# Fitting a minibinder to the sheet of a bacterial RidA protein

The target was a bacterial protein of the RidA family. Its binding site lay across a set of β-strands and their adjoining loops, a surface that mixes aromatic, aliphatic and charged side chains.

Target sequence: MSEERRAEGLPFSEAVRVGDLLILSGQIGRDPATRQLVGGGIGPETRQTLENIRATLERYGSSMDRVVKCTAMLADMAEWPAMNEVYTTFFPEHKPARSAFGASGLALGARVEIECWATVG

The starting design, a 93-residue minibinder: SNENEVVIPMQRKVDPPKGQSVDEAIDAVINDAVEIAKAVVRFLSKHSKRKVKRVIIVVNADIIKDGVTTTLDATVTADLDDDGNVSVKIKKH

Folding the sequences together gives this model.
């Protein structure tokens, strides 16, 4: 069974491990207790999104300093500077590779969705 | 599986902003996959127990514009040679 077929059959998993890599599904700024988007717009949403990513990485034996690549999808590219201001606080020393692009129609009307890939093991 | 090769799924659902065409959205997804493949092959070649020389990103994306879904199925392959150069090939299905 080839590795590419495993991912196609999965329901929406929060993370998939491929060898030494941990691939997280895209995350939005959903409060883990209420399951609603946090209020306050792009800044608070970015913070909660990255906190959710951190928590997921730690549950799978990884960490923020093992992140190799993040992709940020923004409902409005004009909000990129405000997103970036928060984003950089989560990577104070190590800077993962990063792509960003615009995408309308993010889940729950989110201002940002972030997908990160990290090493594990 | 091939010990020098890693195959990684990438799934996206993209609703392009006003003013972006479906083709531009496809290019953006492909360019993101290219950057991922390059970053991962370089990282794994240096830091993995396996001597990874090839990363293959299997892209499945739905581009949704004006209520119409266009499906992108593509494969992006990054090959690292012995000199440290990465070459990329893109195959759309």
């Amino acid at each position: 069974m080839s590795e590419e077929r495993r991912a196609e059959g999965l329901p929406f998993s929060e993370a998939v491990r491929v060898g030494d890599l941990l691939i997280l599904s895209g995350q939005i700024g959903r409060d883990p207790a209420t399951r609603q988007l946090v209020g306050g717009g792009i800044g608070p949403e970015t913070r909660q999104t990255l906190e959710n990513i951190r928590a997921t990485l730690e549950r799978y034996g990884s960490s923020m300093d093992r992140v190799v690549k993040c992709t940020a999808m923004l409902a409005d590219m004009a909000e990129w500077p405000a997103m970036n201001e928060v984003y950089t606080t989560f990577f104070p020393e190590h800077k993962p590779a990063r792509s960003a692009f615009g995408a309308s129609g993010l889940a729950l009307g989110a201002r940002v969705e972030i997908e990160c890939w990290a090493t594990v093991g | 599986s091939n010990e020098n090769e890693v195959v990684i799924p990438m799934q996206r659902k993209v609703d392009p902003p006003k003013g972006q065409s479906v083709d531009e959205a496809i290019d953006a997804v492909i360019n993101d996959a290219v950057e991922i493949a390059k970053a991962v092959v370089r990282f794994l070649s240096k830091h993995s127990k396996r001597k990874v020389k090839r990363v293959i990103i299997v892209v499945n994306a739905d581009i949704i514009k004006d209520g119409v879904t266009t499906t992108l199925d593509a494969t992006v392959t990054a090959d690292l040679d012995d000199d440290g150069n990465v070459s990329v090939k893109i195959k759309k299905h």

All structures and outcomes here were computed, and none was confirmed by experiment. Each variant was made from the best design so far and compared with it.

## The binder's first helix and first strand

The first variant combined D32P and L44K in the binder's first helix, and its predicted affinity was lower. Neither it nor the starting design could be placed reliably on the target, so no contacts explained the result. Proline tends to disrupt helices, but its effect could not be separated from that of the lysine.

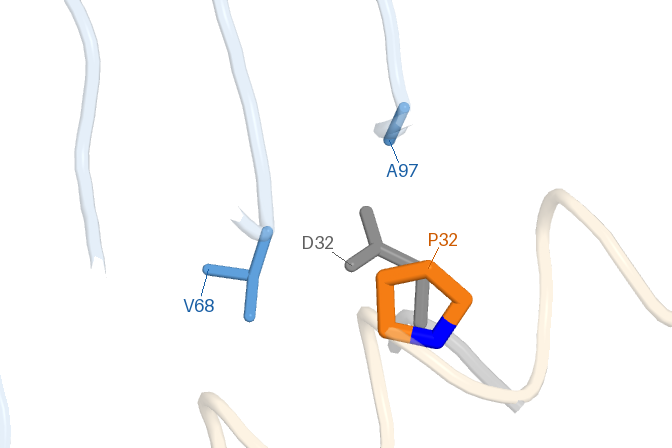
D32P with target V68 and A97, the old binder laid onto the new pose; in close-ups the old side chain is gray, the new one orange and target residues blue. Throughout, dashed lines are the polar contacts of just the one model drawn; the text counts only contacts that most of the models share.

I36L and L44F, in the same helix, were together computed to be unfavorable. Both positions stayed hydrophobic, one changing its branching and the other gaining a ring, and the binder's position on the target remained uncertain.

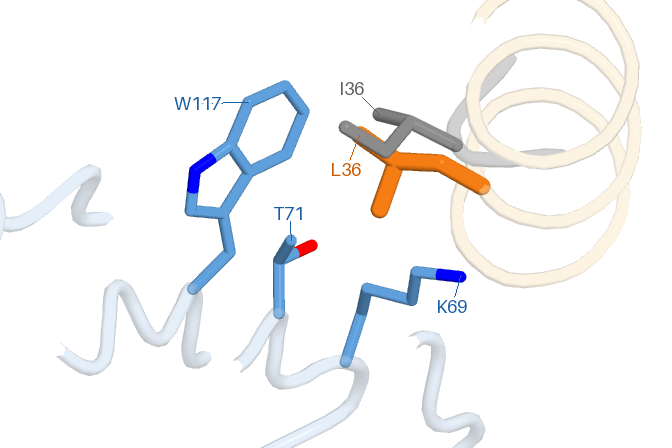
I36L with target K69, T71 and W117.

Pairing I8E in the first strand with E35Q in the helix was expected to hurt. This added a negative charge to the strand and removed one from the helix, again without a dependable model of the complex.

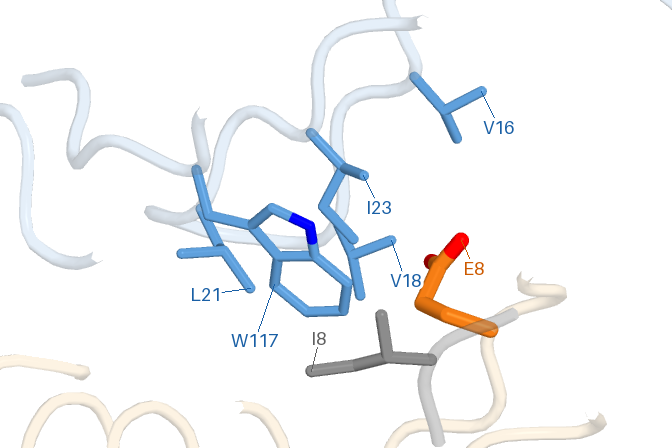
I8E with target V16, V18, L21, I23 and W117.

The single substitution D32Y was expected to give a weaker binder. A short acid on the helix became a bulky aromatic residue, but the docking was too uncertain to show whether size or charge mattered.

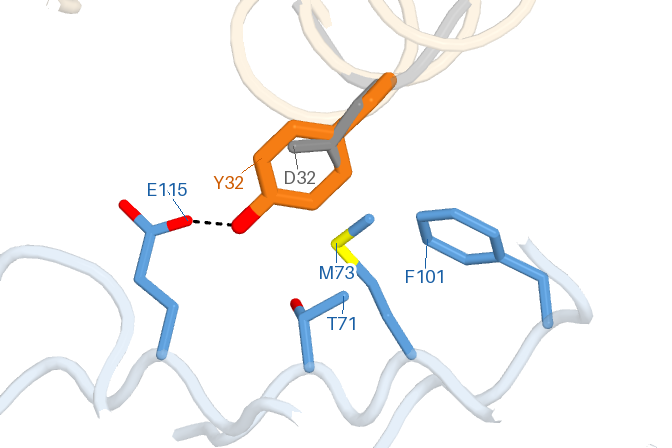
D32Y with target T71, M73, F101 and E115, the old binder laid onto the new pose.

With D32N, predicted affinity was also lower, and the placement stayed unresolved. Asparagine has nearly the shape of aspartate without the charge, which suggested that the charge itself was useful.

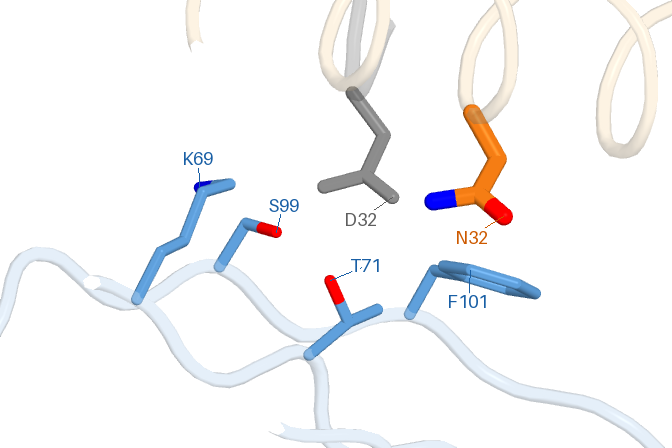
D32N with target K69, T71, S99 and F101.

R12D, in the first strand, was computed to be unfavorable. It exchanged a long positive side chain for a short negative one, with no trustworthy contacts to account for the cost.

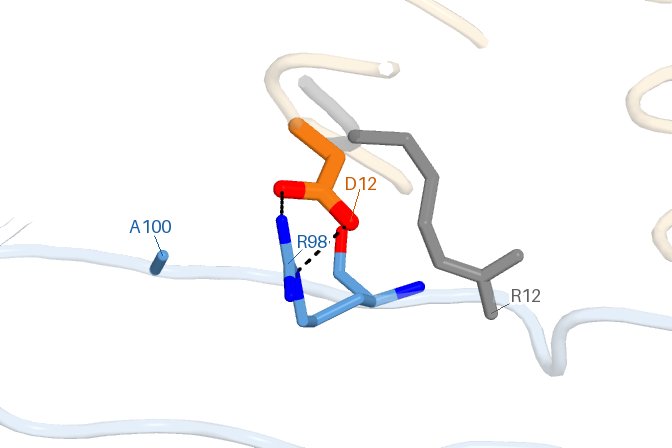
R12D with target R98 and A100, the old binder laid onto the new pose.

Nearby on that strand, P9A was expected to hurt. Alanine frees the backbone and restores an amide hydrogen, which often suits a strand, yet no clear binding mode emerged. The starting design remained the best so far.

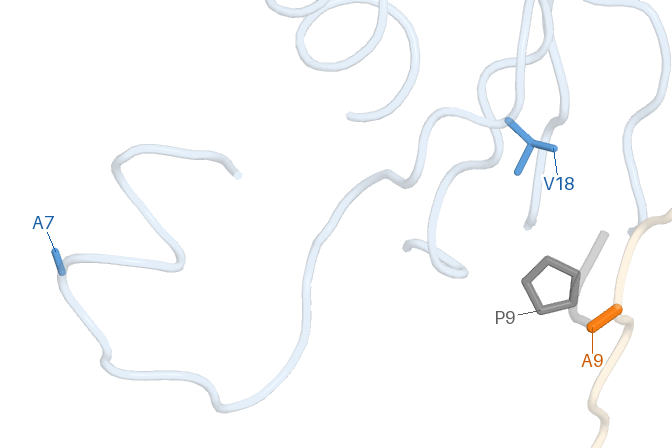
P9A with target A7 and V18.

The helix variant I36T was expected to be a much stronger binder. The design now took up a well-defined position, with binder T36 hydrogen bonding to target K69 and resting against both K69 and W117. Threonine is β-branched like isoleucine, but smaller and equipped with a hydroxyl. That probably suited a spot where a charged amine lay beside an aromatic ring, whereas isoleucine and leucine could offer the amine no partner. I36T was carried forward.

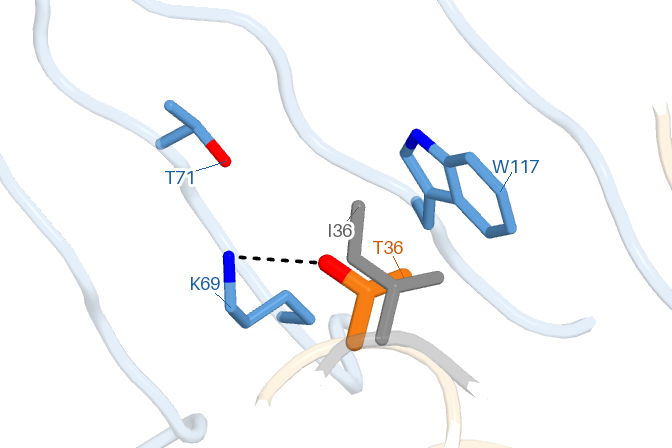
I36T with target K69, T71 and W117.

## The loop beside target S104

P16H, in the loop after the binder's first strand, came with I57V in its second strand, and predicted affinity was far lower. Beforehand, the backbone of binder P16 had hydrogen bonded to target S104, and binder I57 had leaned on target W117. Afterward, the complex could no longer be modelled reliably. Losing proline's rigidity may have loosened the loop, or the shorter valine may have covered the tryptophan less well. Neither substitution was kept.

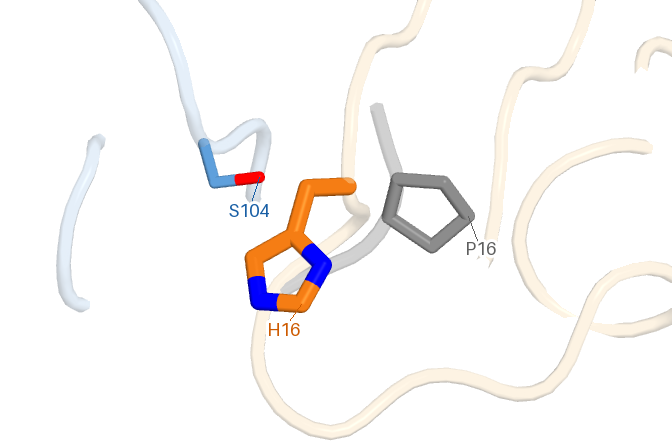
P16H with target S104, the variant laid onto the earlier design's pose.

D15S, in the same loop, was computed to be favorable and joined the best design so far. Both aspartate and serine touched target S104 and made a backbone-to-backbone hydrogen bond with it. Serine actually lacked a further hydrogen bond to S104 that aspartate had made, so the contacts did not explain the gain. A small neutral residue may simply have been easier to fit against the target's loop than a charged one.

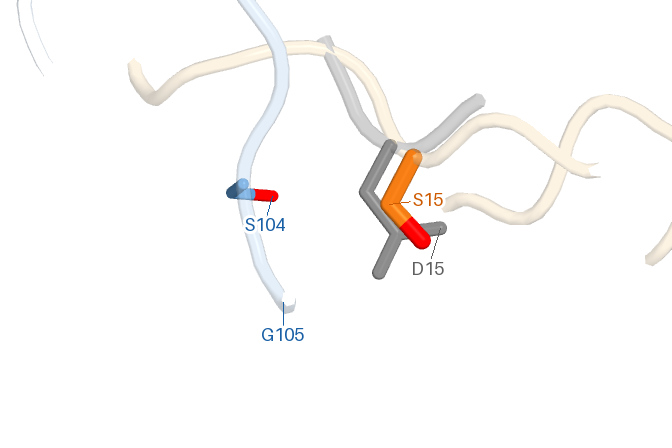
D15S with target S104 and G105.

## The helix ends and the neighboring strand

A25M and F43A, toward opposite ends of the helix, were together expected to help. Binder A25 had made no lasting contact with the target, while methionine reached target F101 and A103. Its long, flexible side chain is well suited to lying along an aromatic ring. At binder position 43, alanine kept phenylalanine's contact with target V68 but gave up the one with T119.

Other contacts shifted too. Binder H47 now met target T119, binder L44 moved from target L21 to D20, and binder V14 left target F101. The benefit could have come from methionine's reach, from the helix settling differently with less bulk, or from both. Both substitutions were carried forward.

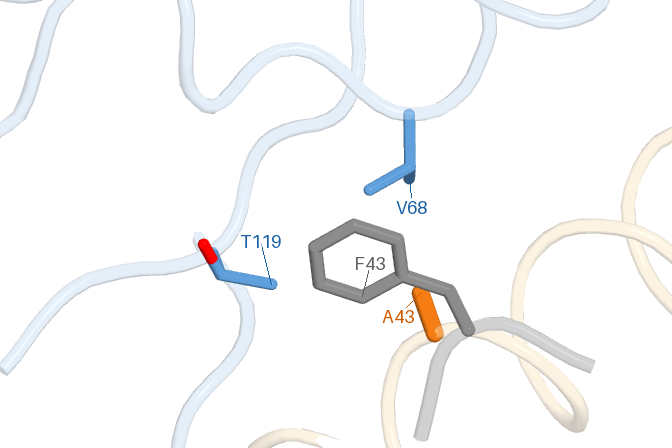
F43A with target V68 and T119.

Combining R12D with the reversal A43F lowered predicted affinity. Binder R12 had formed a salt bridge with target E115, and aspartate instead put a negative charge near that glutamate. Phenylalanine regained target T119, but binder H47 lost it, and binder I8 and L44 lost touch with target L21 and D20, respectively. Charge repulsion was a plausible cause, consistent with the earlier result for R12D alone, although the returning ring may have contributed. The pair was set aside.

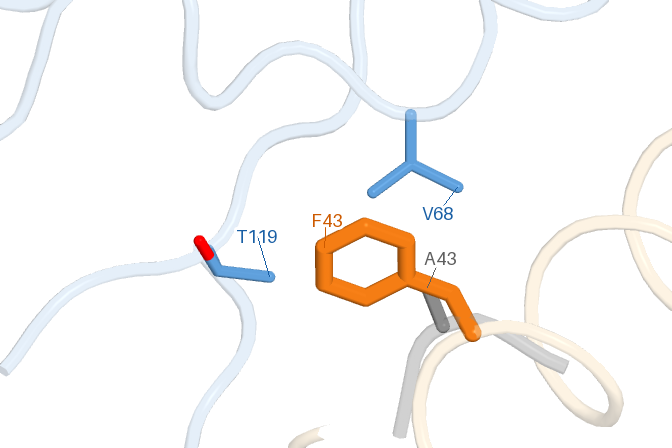
A43F with target V68 and T119.

H47Y, at the end of the helix, left predicted affinity about the same. Tyrosine lay against target T119 as histidine had, suggesting that either ring could supply this contact. The best design so far kept its histidine.

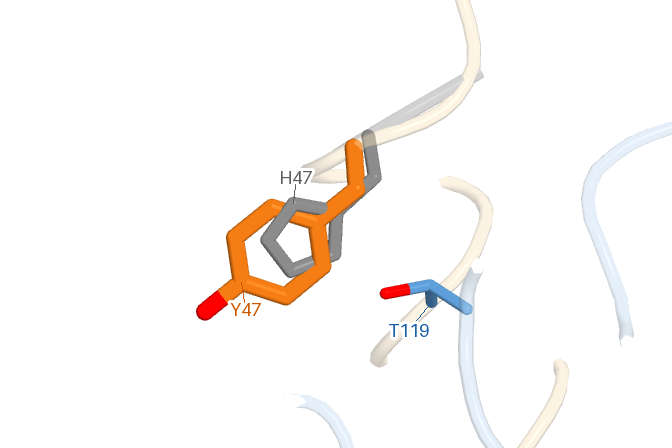
H47Y with target T119.

## The helix face over target K69

T36Q together with L44K was computed to be strongly unfavorable. Glutamine still touched target K69 and W117, but it hydrogen bonded to target T71 instead of K69. Lysine at binder position 44 stayed against target D20 and added a salt bridge with it. New polar contacts need not repay the cost of shedding water and ordering long side chains, and the lost bond to K69 may also have mattered. This variant alone could not apportion the effect.

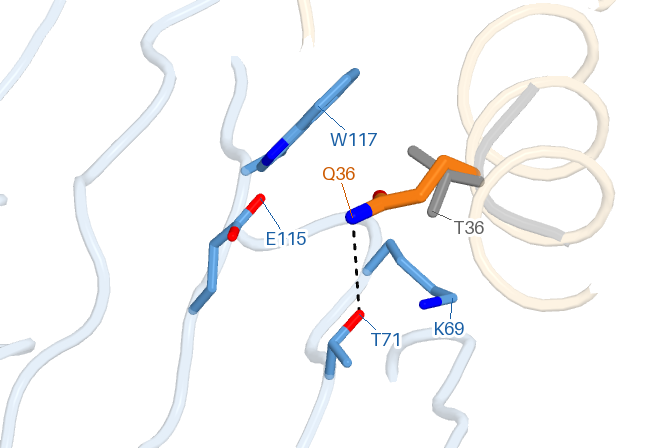
T36Q with target K69, T71, E115 and W117.

The neighboring substitutions E35D and T36S were computed to be roughly neutral as a pair. Serine preserved threonine's hydrogen bond to target K69 and its contacts with K69 and W117, in keeping with a small hydroxyl-bearing residue being what this position needed. Binder E35 had only grazed target K69, whereas aspartate hydrogen bonded to target S99. Binder I8 also gained contact with target I23, and binder D32 with target S99. These additions brought no net predicted benefit, and the pair was not adopted.

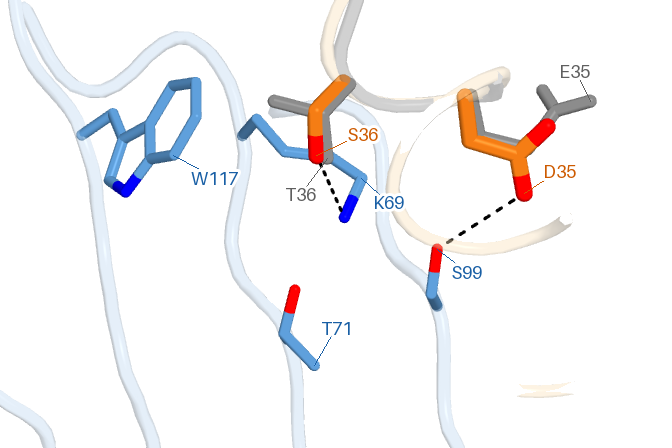
T36S and E35D with target K69, T71, S99 and W117.

D32G was expected to make a weaker binder. The aspartate had formed a salt bridge with target K69, hydrogen bonded to target T71 and S99, and nestled against T71 and F101. Glycine only brushed K69 and S99. Loss of that network was the likely cause, perhaps compounded by glycine's poor fit to helices. The salt bridge also offered a possible reason why proline, tyrosine and even asparagine had appeared only in unfavorable variants: none could replace the charge.

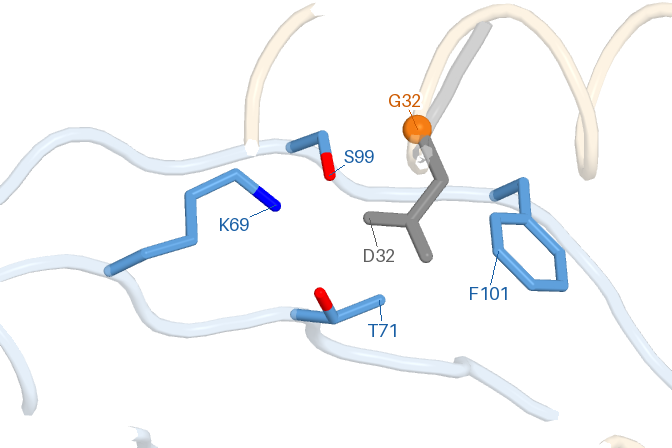
D32G with target K69, T71, S99 and F101.

On its own, T36Q was expected to hurt. This time glutamine kept the hydrogen bond to target K69 and the contacts with K69 and W117, and binder I8 gained target I23, so the contacts gave no clear explanation. A longer, more flexible side chain may have paid more than threonine or serine to make the same bond. The drop was less severe than when L44K accompanied it, suggesting that the lysine had added to the harm despite its salt bridge. Threonine stayed.

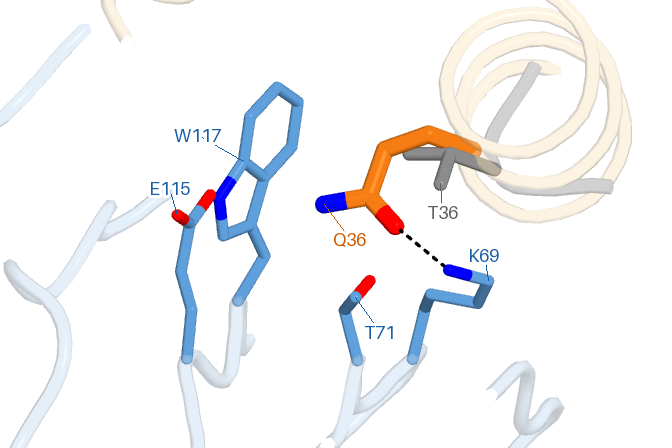
T36Q with target K69, T71, E115 and W117.

## The edge at target D20

For S48D, in the loop just past the helix, predicted affinity was essentially unchanged. Serine had touched target D20 and hydrogen bonded to it, while aspartate placed a like charge close by. The contacts suggested a penalty that did not appear, perhaps because water and loop flexibility softened the repulsion. Serine was retained.

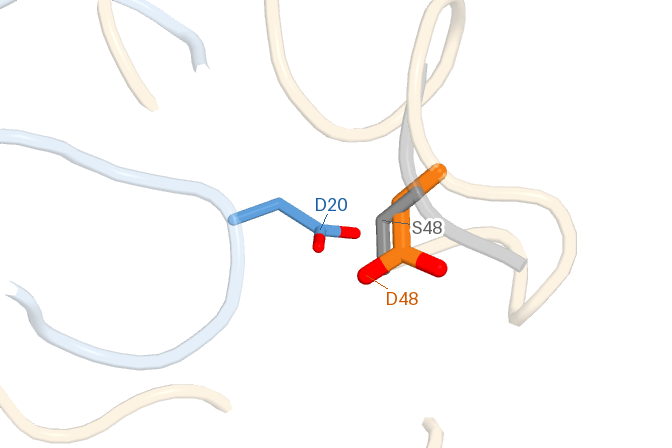
S48D with target D20.

## The interface as a whole

The best design overall carried D15S, A25M, I36T and F43A. It was expected to be a far stronger binder than the starting design, and its interface was predicted with confidence.

Final sequence: SNENEVVIPMQRKVSPPKGQSVDEMIDAVINDAVETAKAVVRALSKHSKRKVKRVIIVVNADIIKDGVTTTLDATVTADLDDDGNVSVKIKKH

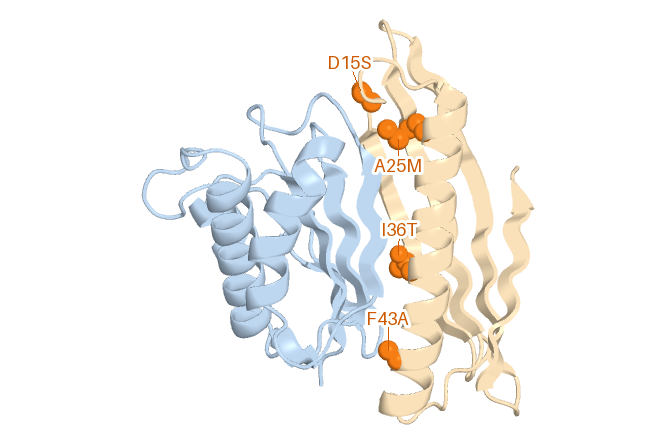
The whole final complex, with the target pale blue, the binder pale orange and the side chains that differ from the start as orange spheres.

The predictions favored a helix with short polar side chains facing target K69. Binder position 32 did best as aspartate, pairing with that lysine and hydrogen bonding to target T71 and S99. Position 36 called for a small residue with a hydroxyl: threonine gave the one large predicted gain, and serine was tolerated alongside E35D.

Hydrophobic contacts surrounded this polar center in the model, although most were not tested individually. Binder I8, M10, V40 and I57 gathered around target W117, with I8 and V40 also reaching target L21, while binder M25 and A28 covered target F101. Methionine at 25 was favored in combination with alanine at 43, opposite target V68. Farther out, the predictions favored arginine at binder position 12 facing target E115, and serine over aspartate at 15, where the backbone of binder S15 and P16 held target S104. Binder positions 47 and 48 each tolerated the one alternative tried.

The predictions argued against removing the acid at binder position 32, placing isoleucine or glutamine at 36, or reversing the charge at 12. They also disfavored P16H combined with I57V and, less directly, lysine at 44. On this surface, the size and chemistry of the side chains facing target K69 were a better guide to predicted affinity than the appearance of extra contacts.